A binder for this site on the bacterial RNA chaperone Hfq must engage a surface that is mostly polar. A strand edge and neighboring loops present closely spaced acidic and basic side chains, and any polar group buried there needs a partner to replace the water it loses.

The target sequence is: MRPSLTDLKDQVSGPRGQQRKKPAPPEQTNAENFYYVKQMQARTPMVVVLQDGEQIRGVIEWYDKTCIKVHRQGEPNLLVYKPSIKYLYKENDQGEKA

The starting nanobody is: EVQLVESGGGLVQAGGSLRLSCAASGRTNSIYAMGWFRQAPGKERTFVARIRWFDGSTYYADSVKGRFTISRDNAKNTVYLQMNSLKPEDTAIYYCAALATTGRGGPYDYWGQGTQVTVSS

Residues are numbered sequentially along each chain, without an antibody numbering scheme. All structures and outcomes here are computed, and none has been tested experimentally.

Initially, the nanobody's CDR3 pairs backbone to backbone with Hfq's Q55 and R57, while CDR1 and CDR2 reach the target's E75 and E91. Every substitution is in the nanobody, and each mutant is compared with the parent sequence, meaning the best design up to that point.

## Tyrosine at 52

R52->Y is predicted to diminish binding. In CDR2, R52 forms a salt bridge with Hfq's E91, which a neutral phenol cannot reproduce. That loss is a plausible cause, although the mutant has no reliable pose to confirm it.

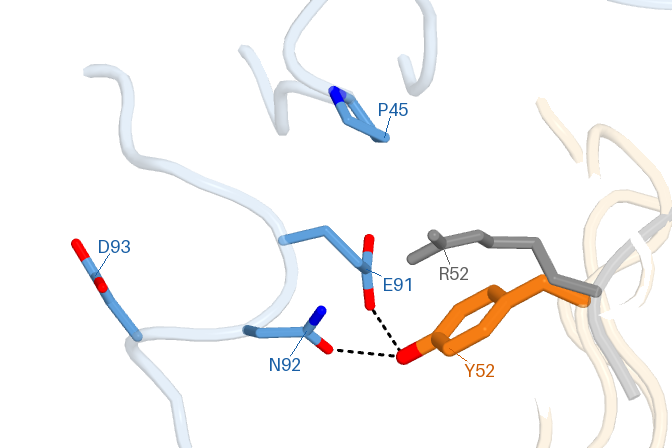
R52->Y near Hfq's E91 and D93, with the old side chain gray, the new one orange and target residues blue. Here and below, any dashes link polar atoms that lie close in one sampled model; the text follows the consensus of the predictions, so the two can differ.

## Positions 29 and 99

N29->H + L99->N is a much poorer predicted binder. N29 in CDR1 only grazes the target's Q73–E75 loop, whereas L99 in CDR3 lies against Hfq's R57. Asparagine would offer that arginine less nonpolar surface, but the pose is uncertain and the two effects cannot be separated.

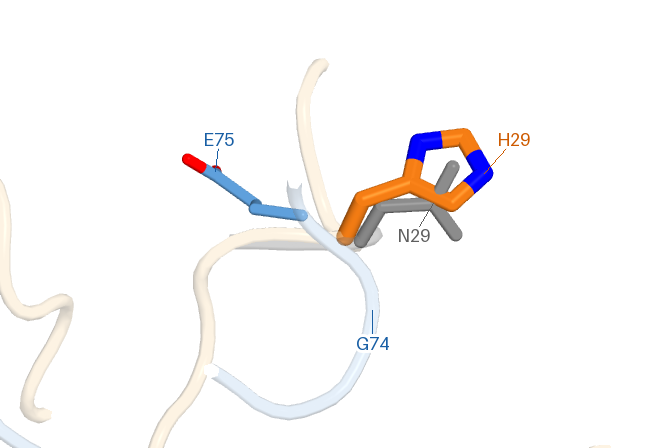
N29->H, overlaid on the parent pose, near Hfq's G74 and E75.

## Positions 101, 104 and 107

T101->M + R104->G + P107->L is computed to be unfavorable. In the parent CDR3, T101 pairs with the backbone of Hfq's R57, R104 hydrogen-bonds to the backbone of Hfq's D52, and P107 skims the target's C-terminus. The mutant deletes the arginine side chain and probably loosens the loop, but no dependable pose shows which change matters.

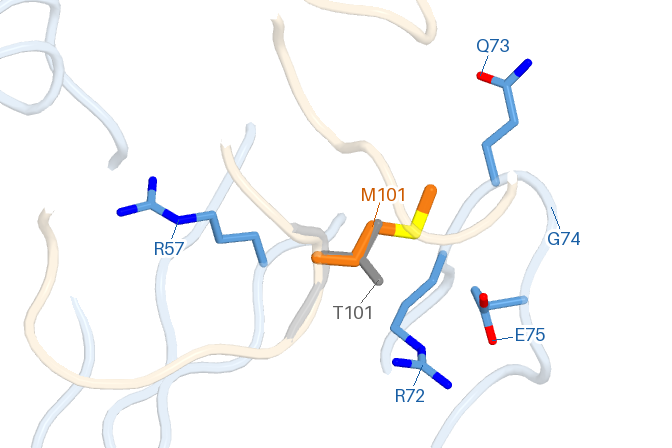
T101->M near Hfq's R57, R72 and E75.

## Lysine at 104

R104->K leaves predicted binding essentially unchanged. Lysine keeps the charge but gives up the hydrogen bond to Hfq's D52, merely brushing the target's G53. Meanwhile the binder's R52 gains a salt bridge with Hfq's D93. The lost bond seems either dispensable or compensated, and the starting sequence remains the parent.

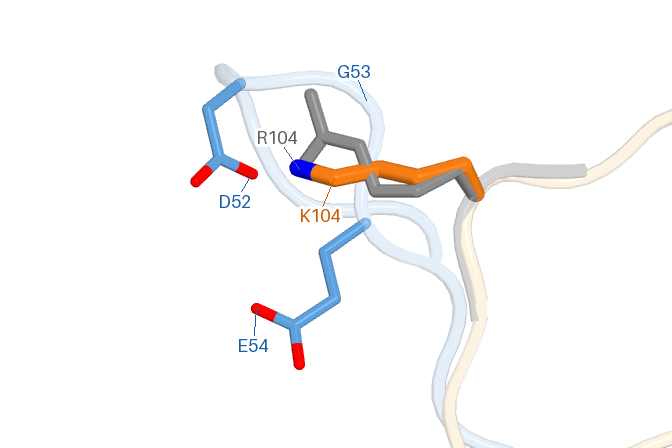
R104->K beside Hfq's D52, G53 and E54.

## Positions 52, 59 and 99

R52->K + Y59->F + L99->N is expected to be a far weaker binder, and its placement is unresolved. The substitutions alter the salt bridge to Hfq's E91, remove a hydroxyl from the CDR2 ring lying against Hfq's D93, and replace the leucine on Hfq's R57. L99->N has now appeared in two large losses, though never alone.

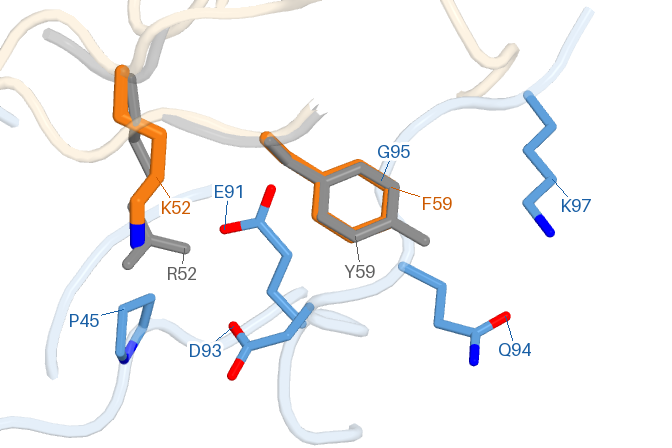
R52->K + Y59->F, overlaid on the parent pose, near Hfq's E91, D93 and K97.

## Positions 29 and 32

N29->R + Y32->N is predicted to diminish binding sharply. Y32 in CDR1 rests against the target's R57 and E91 and hydrogen-bonds to the latter. Asparagine is probably too short to do both jobs, but without a credible pose, a cost from arginine at the peripheral position 29 cannot be excluded.

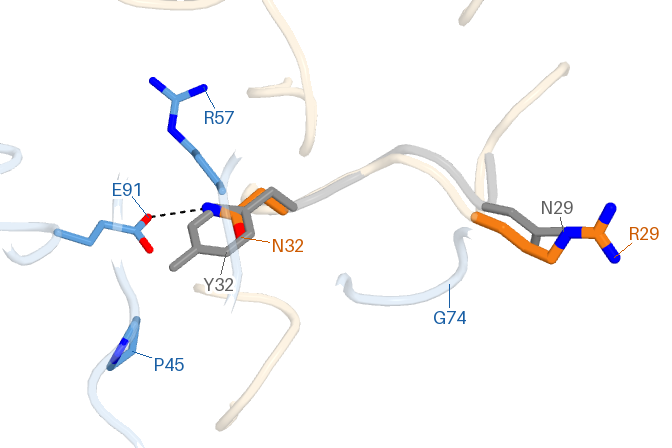
Y32->N + N29->R near Hfq's R57, G74 and E91.

## Isoleucine at 101

T101->I is a poorer predicted binder, with no well-defined pose. The parent's bond to Hfq's R57 uses backbone atoms, which isoleucine retains, so that contact does not explain the result. More likely, trading a hydroxyl for hydrocarbon is ill suited to the polar surroundings of the target's R72, Q73 and E75.

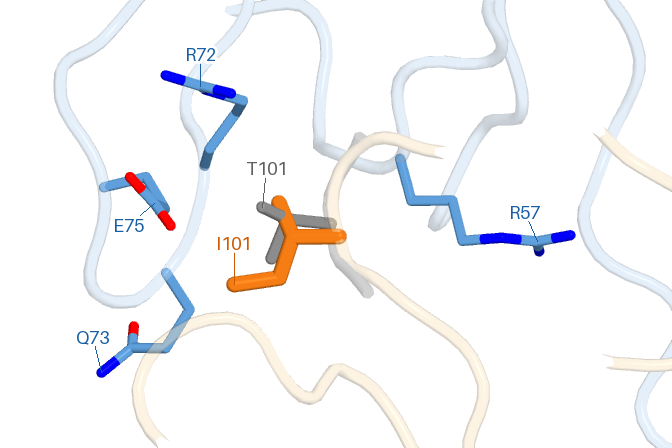
T101->I near Hfq's R57, R72, Q73 and E75.

## Positions 102 and 103

T102->E + G103->R is computed to be highly unfavorable. In CDR3, T102 lies against Hfq's E54 and hydrogen-bonds to Hfq's R72, while G103 pairs with the backbone of the target's Q55. Glutamate could be repelled by E54, and arginine could crowd the strand pairing. Both ideas remain conjectures because the mutant cannot be placed reliably.

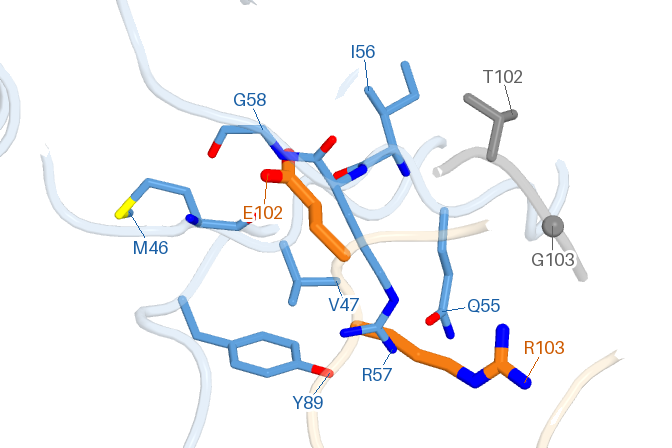
G103->R + T102->E, overlaid on the parent pose, near Hfq's Q55, I56 and R57.

## Leucine at 107

P107->L is expected to be a weaker binder, and its pose is unclear. The proline's marginal contact with Hfq's K97 and A98 does little to explain this. Its ring may instead help hold CDR3 in shape.

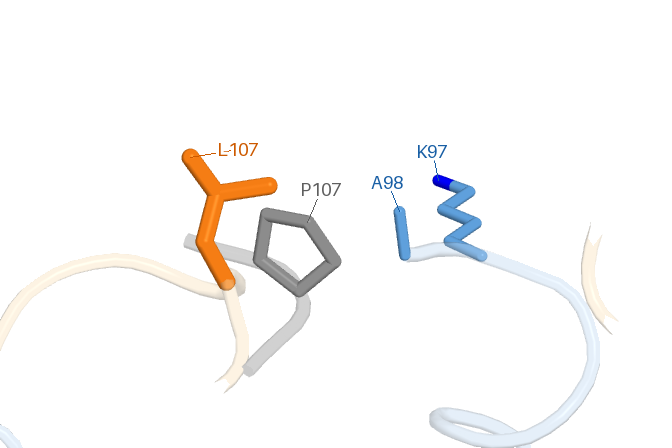
P107->L near Hfq's K97 and A98.

## Positions 101 and 108

T101->I + Y108->F is a much poorer predicted binder. The loss exceeds that of T101->I alone, suggesting an added cost from removing the hydroxyl of Y108, a CDR3 residue that rests against Hfq's E96. No trustworthy pose reveals the mechanism.

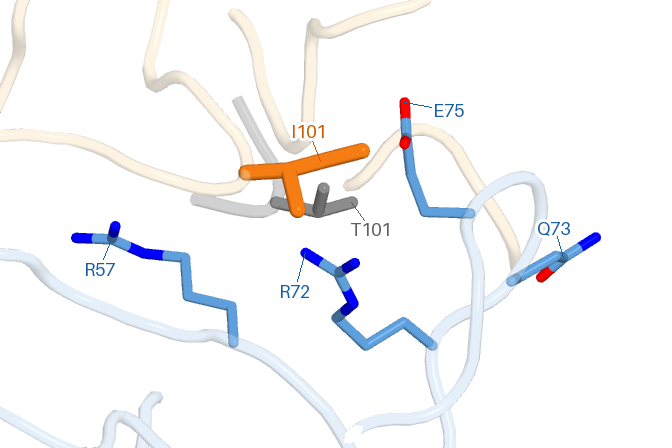
T101->I, from the double mutant, near Hfq's R57, R72 and E75.

## Positions 30, 100 and 102

S30->N + A100->V + T102->R is predicted to diminish binding greatly. S30 in CDR1 and A100 in CDR3 make only glancing contact with the target's E75 and R57, respectively. Arginine at 102 would put a positive charge where threonine hydrogen-bonds to Hfq's R72. The pose is uncertain, but both charges have now fared badly at 102, each alongside other substitutions.

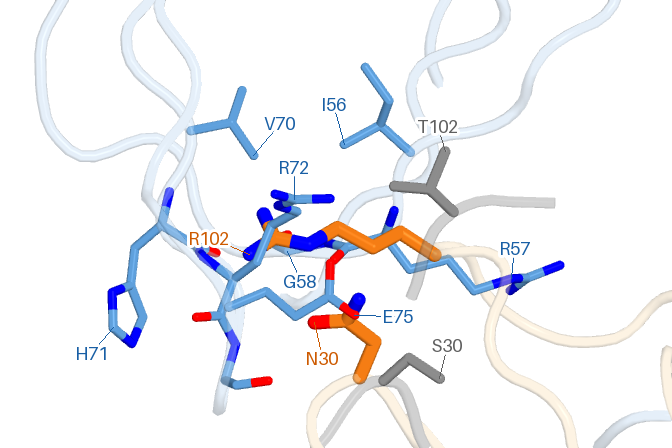
T102->R + S30->N, overlaid on the parent pose, near Hfq's R57, R72 and E75.

## Positions 52, 101 and 104

R52->Y + T101->H + R104->K is a better predicted binder and becomes the parent sequence. H101 keeps the backbone bond to Hfq's R57 and adds packing against the target's R72 and hydrogen bonds to its E75 and Q73 backbone. Y52 replaces the salt bridge to Hfq's E91 with a hydrogen bond and packing, while K104 hardly engages the target.

Individually, R52->Y was unfavorable and R104->K neutral. Histidine is therefore the likely source of the gain, supplying polar partners to a loop that threonine left unengaged.

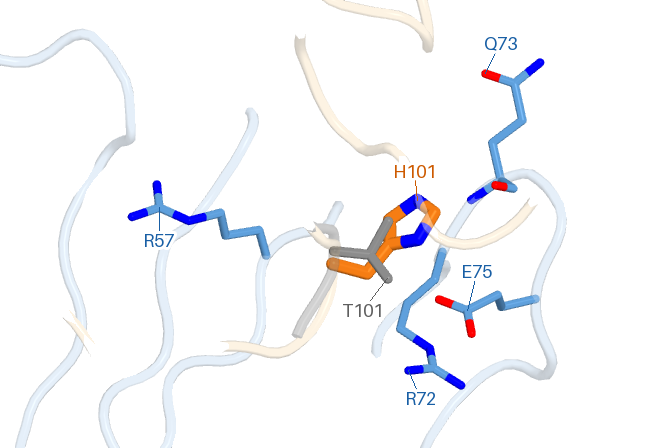
T101->H near Hfq's R57, R72, Q73 and E75.

## Positions 32, 104 and 105

Y32->D + K104->S + G105->P is expected to be a far weaker binder, with no settled pose. Aspartate removes the ring on Hfq's R57 and brings a negative charge near Hfq's E91. K104 and G105 have little target contact, although proline could distort CDR3, so the loss cannot be assigned to position 32 alone.

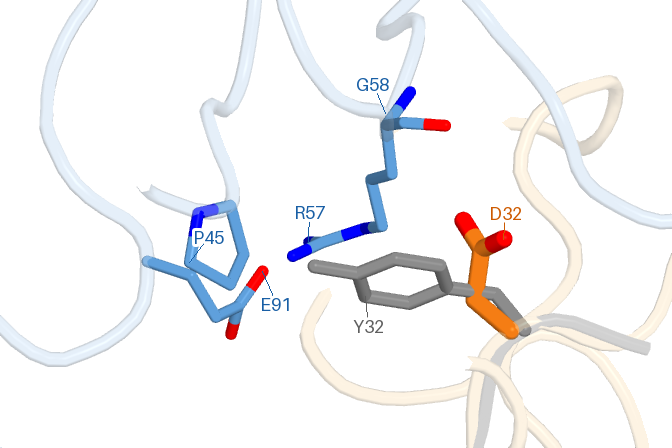
Y32->D, overlaid on the parent pose, near Hfq's R57 and E91.

## Arginine at 52

Y52->R is predicted to boost binding, and this reversion is carried forward. In place of tyrosine's hydrogen bond and packing with Hfq's E91, arginine forms salt bridges to the target's E91 and D93 and lies against its P45. A positive charge appears to suit this acidic patch.

The new parent differs from the neutral R104->K mutant only by H101, which confirms the histidine's predicted benefit.

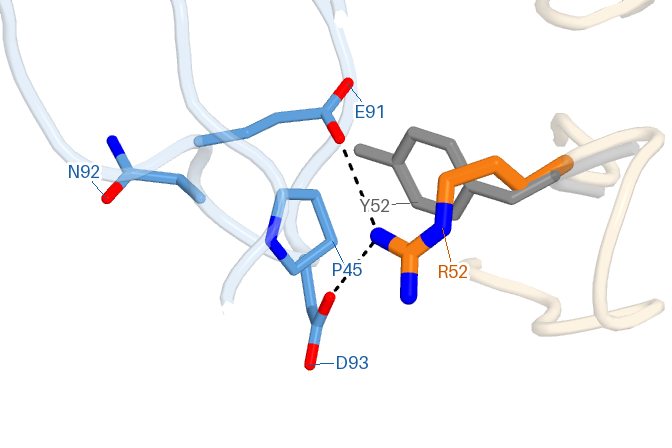
Y52->R near Hfq's P45, E91 and D93.

## Positions 29, 101 and 103

N29->D + H101->M + G103->E is computed to be strongly unfavorable. Methionine cannot reproduce histidine's hydrogen bonds to the target's Q73 and E75, aspartate places a like charge near that same glutamate, and a side chain at 103 may disturb pairing with Hfq's Q55. With the pose undetermined, any of these could contribute.

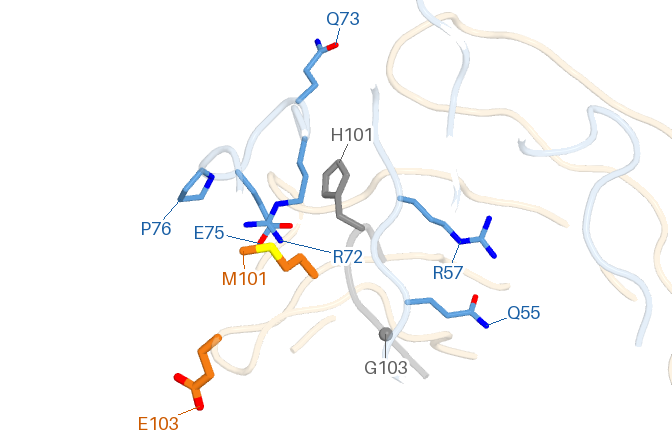
H101->M + G103->E, overlaid on the parent pose, near Hfq's Q55, R72 and E75.

## Positions 27 and 101

R27->Y + H101->N is a better predicted binder, and both substitutions enter the parent sequence. In CDR1, Y27 exchanges arginine's salt bridge to Hfq's E75 for a hydrogen bond and packing. N101 preserves all of histidine's contacts with the target's R57, R72, Q73 and E75, using a smaller amide. The binder's R52 loses contact with Hfq's P45.

A closer fit around the target's E75 may underlie the gain, but neither substitution is isolated.

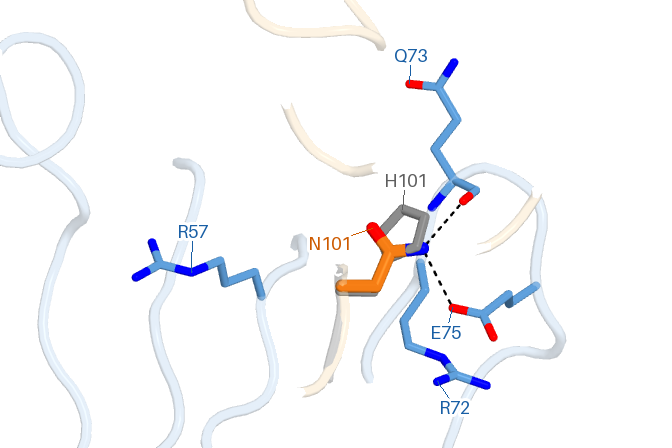
H101->N near Hfq's R57, R72, Q73 and E75.

## Positions 52 and 101

R52->Y + N101->H is expected to be a weaker binder. Histidine makes the same contacts as asparagine, whereas Y52 only rests against Hfq's E91, without a salt bridge. The binder's Y32 also loses its packing on that glutamate, while framework R45 gains contact with Hfq's A98. Poorer engagement of the target's E91 fits the earlier comparisons at 52, though histidine may share the cost.

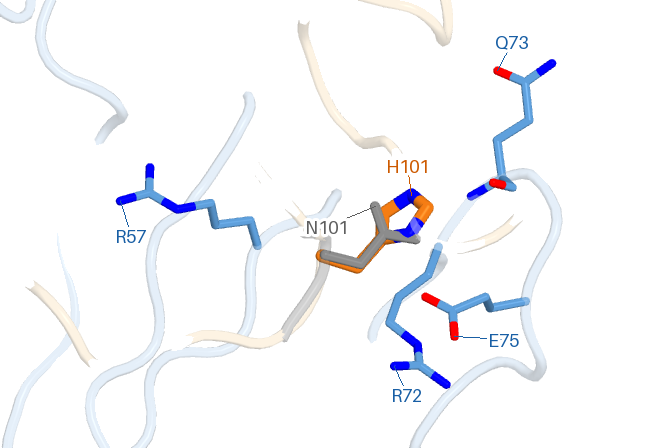
N101->H near Hfq's R57, R72, Q73 and E75.

## Lysine at 54

F54->K is predicted to diminish binding substantially. F54 in CDR2 lies against the target's P45 and Q73, forming one of the interface's few nonpolar contacts. A flexible, charged lysine is probably a poor replacement for the flat ring, although no reliable pose is obtained.

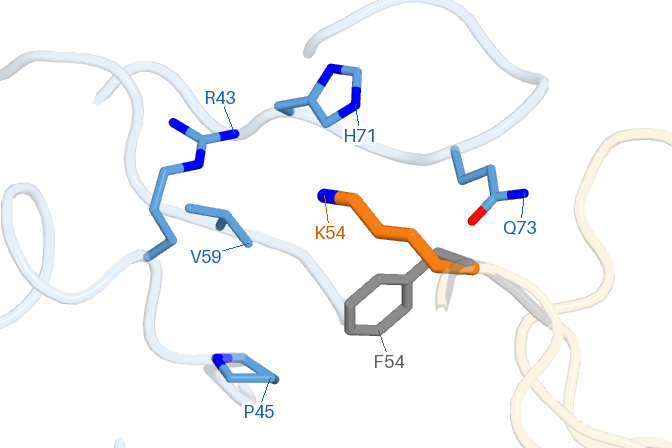
F54->K, overlaid on the parent pose, near Hfq's R43, P45 and Q73.

## Positions 32, 99 and 101

Y32->L + L99->A + N101->P is a far poorer predicted binder. The first two substitutions reduce the surface available to Hfq's R57 and remove the hydroxyl that bonds to Hfq's E91. Proline lacks both a backbone NH for strand pairing and a polar side chain for the target's Q73–E75 loop. The pose is unresolved, and these costs cannot be apportioned.

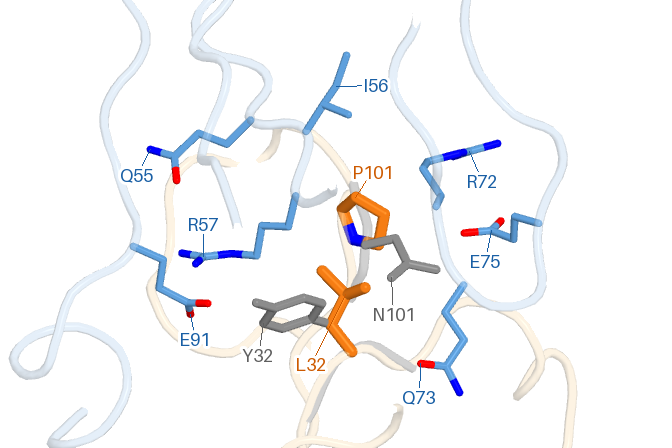
N101->P + Y32->L, overlaid on the parent pose, near Hfq's R57, E75 and E91.

## What the site asks of a binder

The best design carries R27->Y + T101->N + R104->K. It is a much better predicted binder than the starting nanobody, although its modelled interface is only moderately certain.

Its sequence is: EVQLVESGGGLVQAGGSLRLSCAASGYTNSIYAMGWFRQAPGKERTFVARIRWFDGSTYYADSVKGRFTISRDNAKNTVYLQMNSLKPEDTAIYYCAALANTGKGGPYDYWGQGTQVTVSS

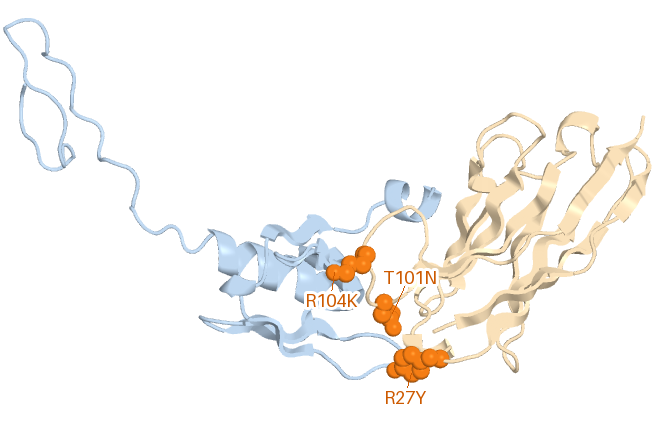
The final complex, with Hfq pale blue, the nanobody pale orange and side chains differing from the start as orange spheres.

The predictions favor a CDR3 that pairs with the backbone of Hfq's R57 and Q55 through binder positions 101 and 103. Position 101 does best with a side chain that can hydrogen-bond to the target's Q73–E75 loop, such as asparagine or histidine. Y27 supports it at Hfq's E75, and T102 bonds to Hfq's R72. Opposite the target's E91, arginine is preferred to tyrosine at 52, while F54 supplies a ring against Hfq's P45 and Q73. Position 104 accepts lysine or arginine.

Y32 and L99, which cover Hfq's R57, appear worth keeping along with T102 and G103, although these four were changed only in combinations. The predictions argue against nonpolar residues at 101, charges at 102 or 103, lysine at 54 and leucine in place of P107.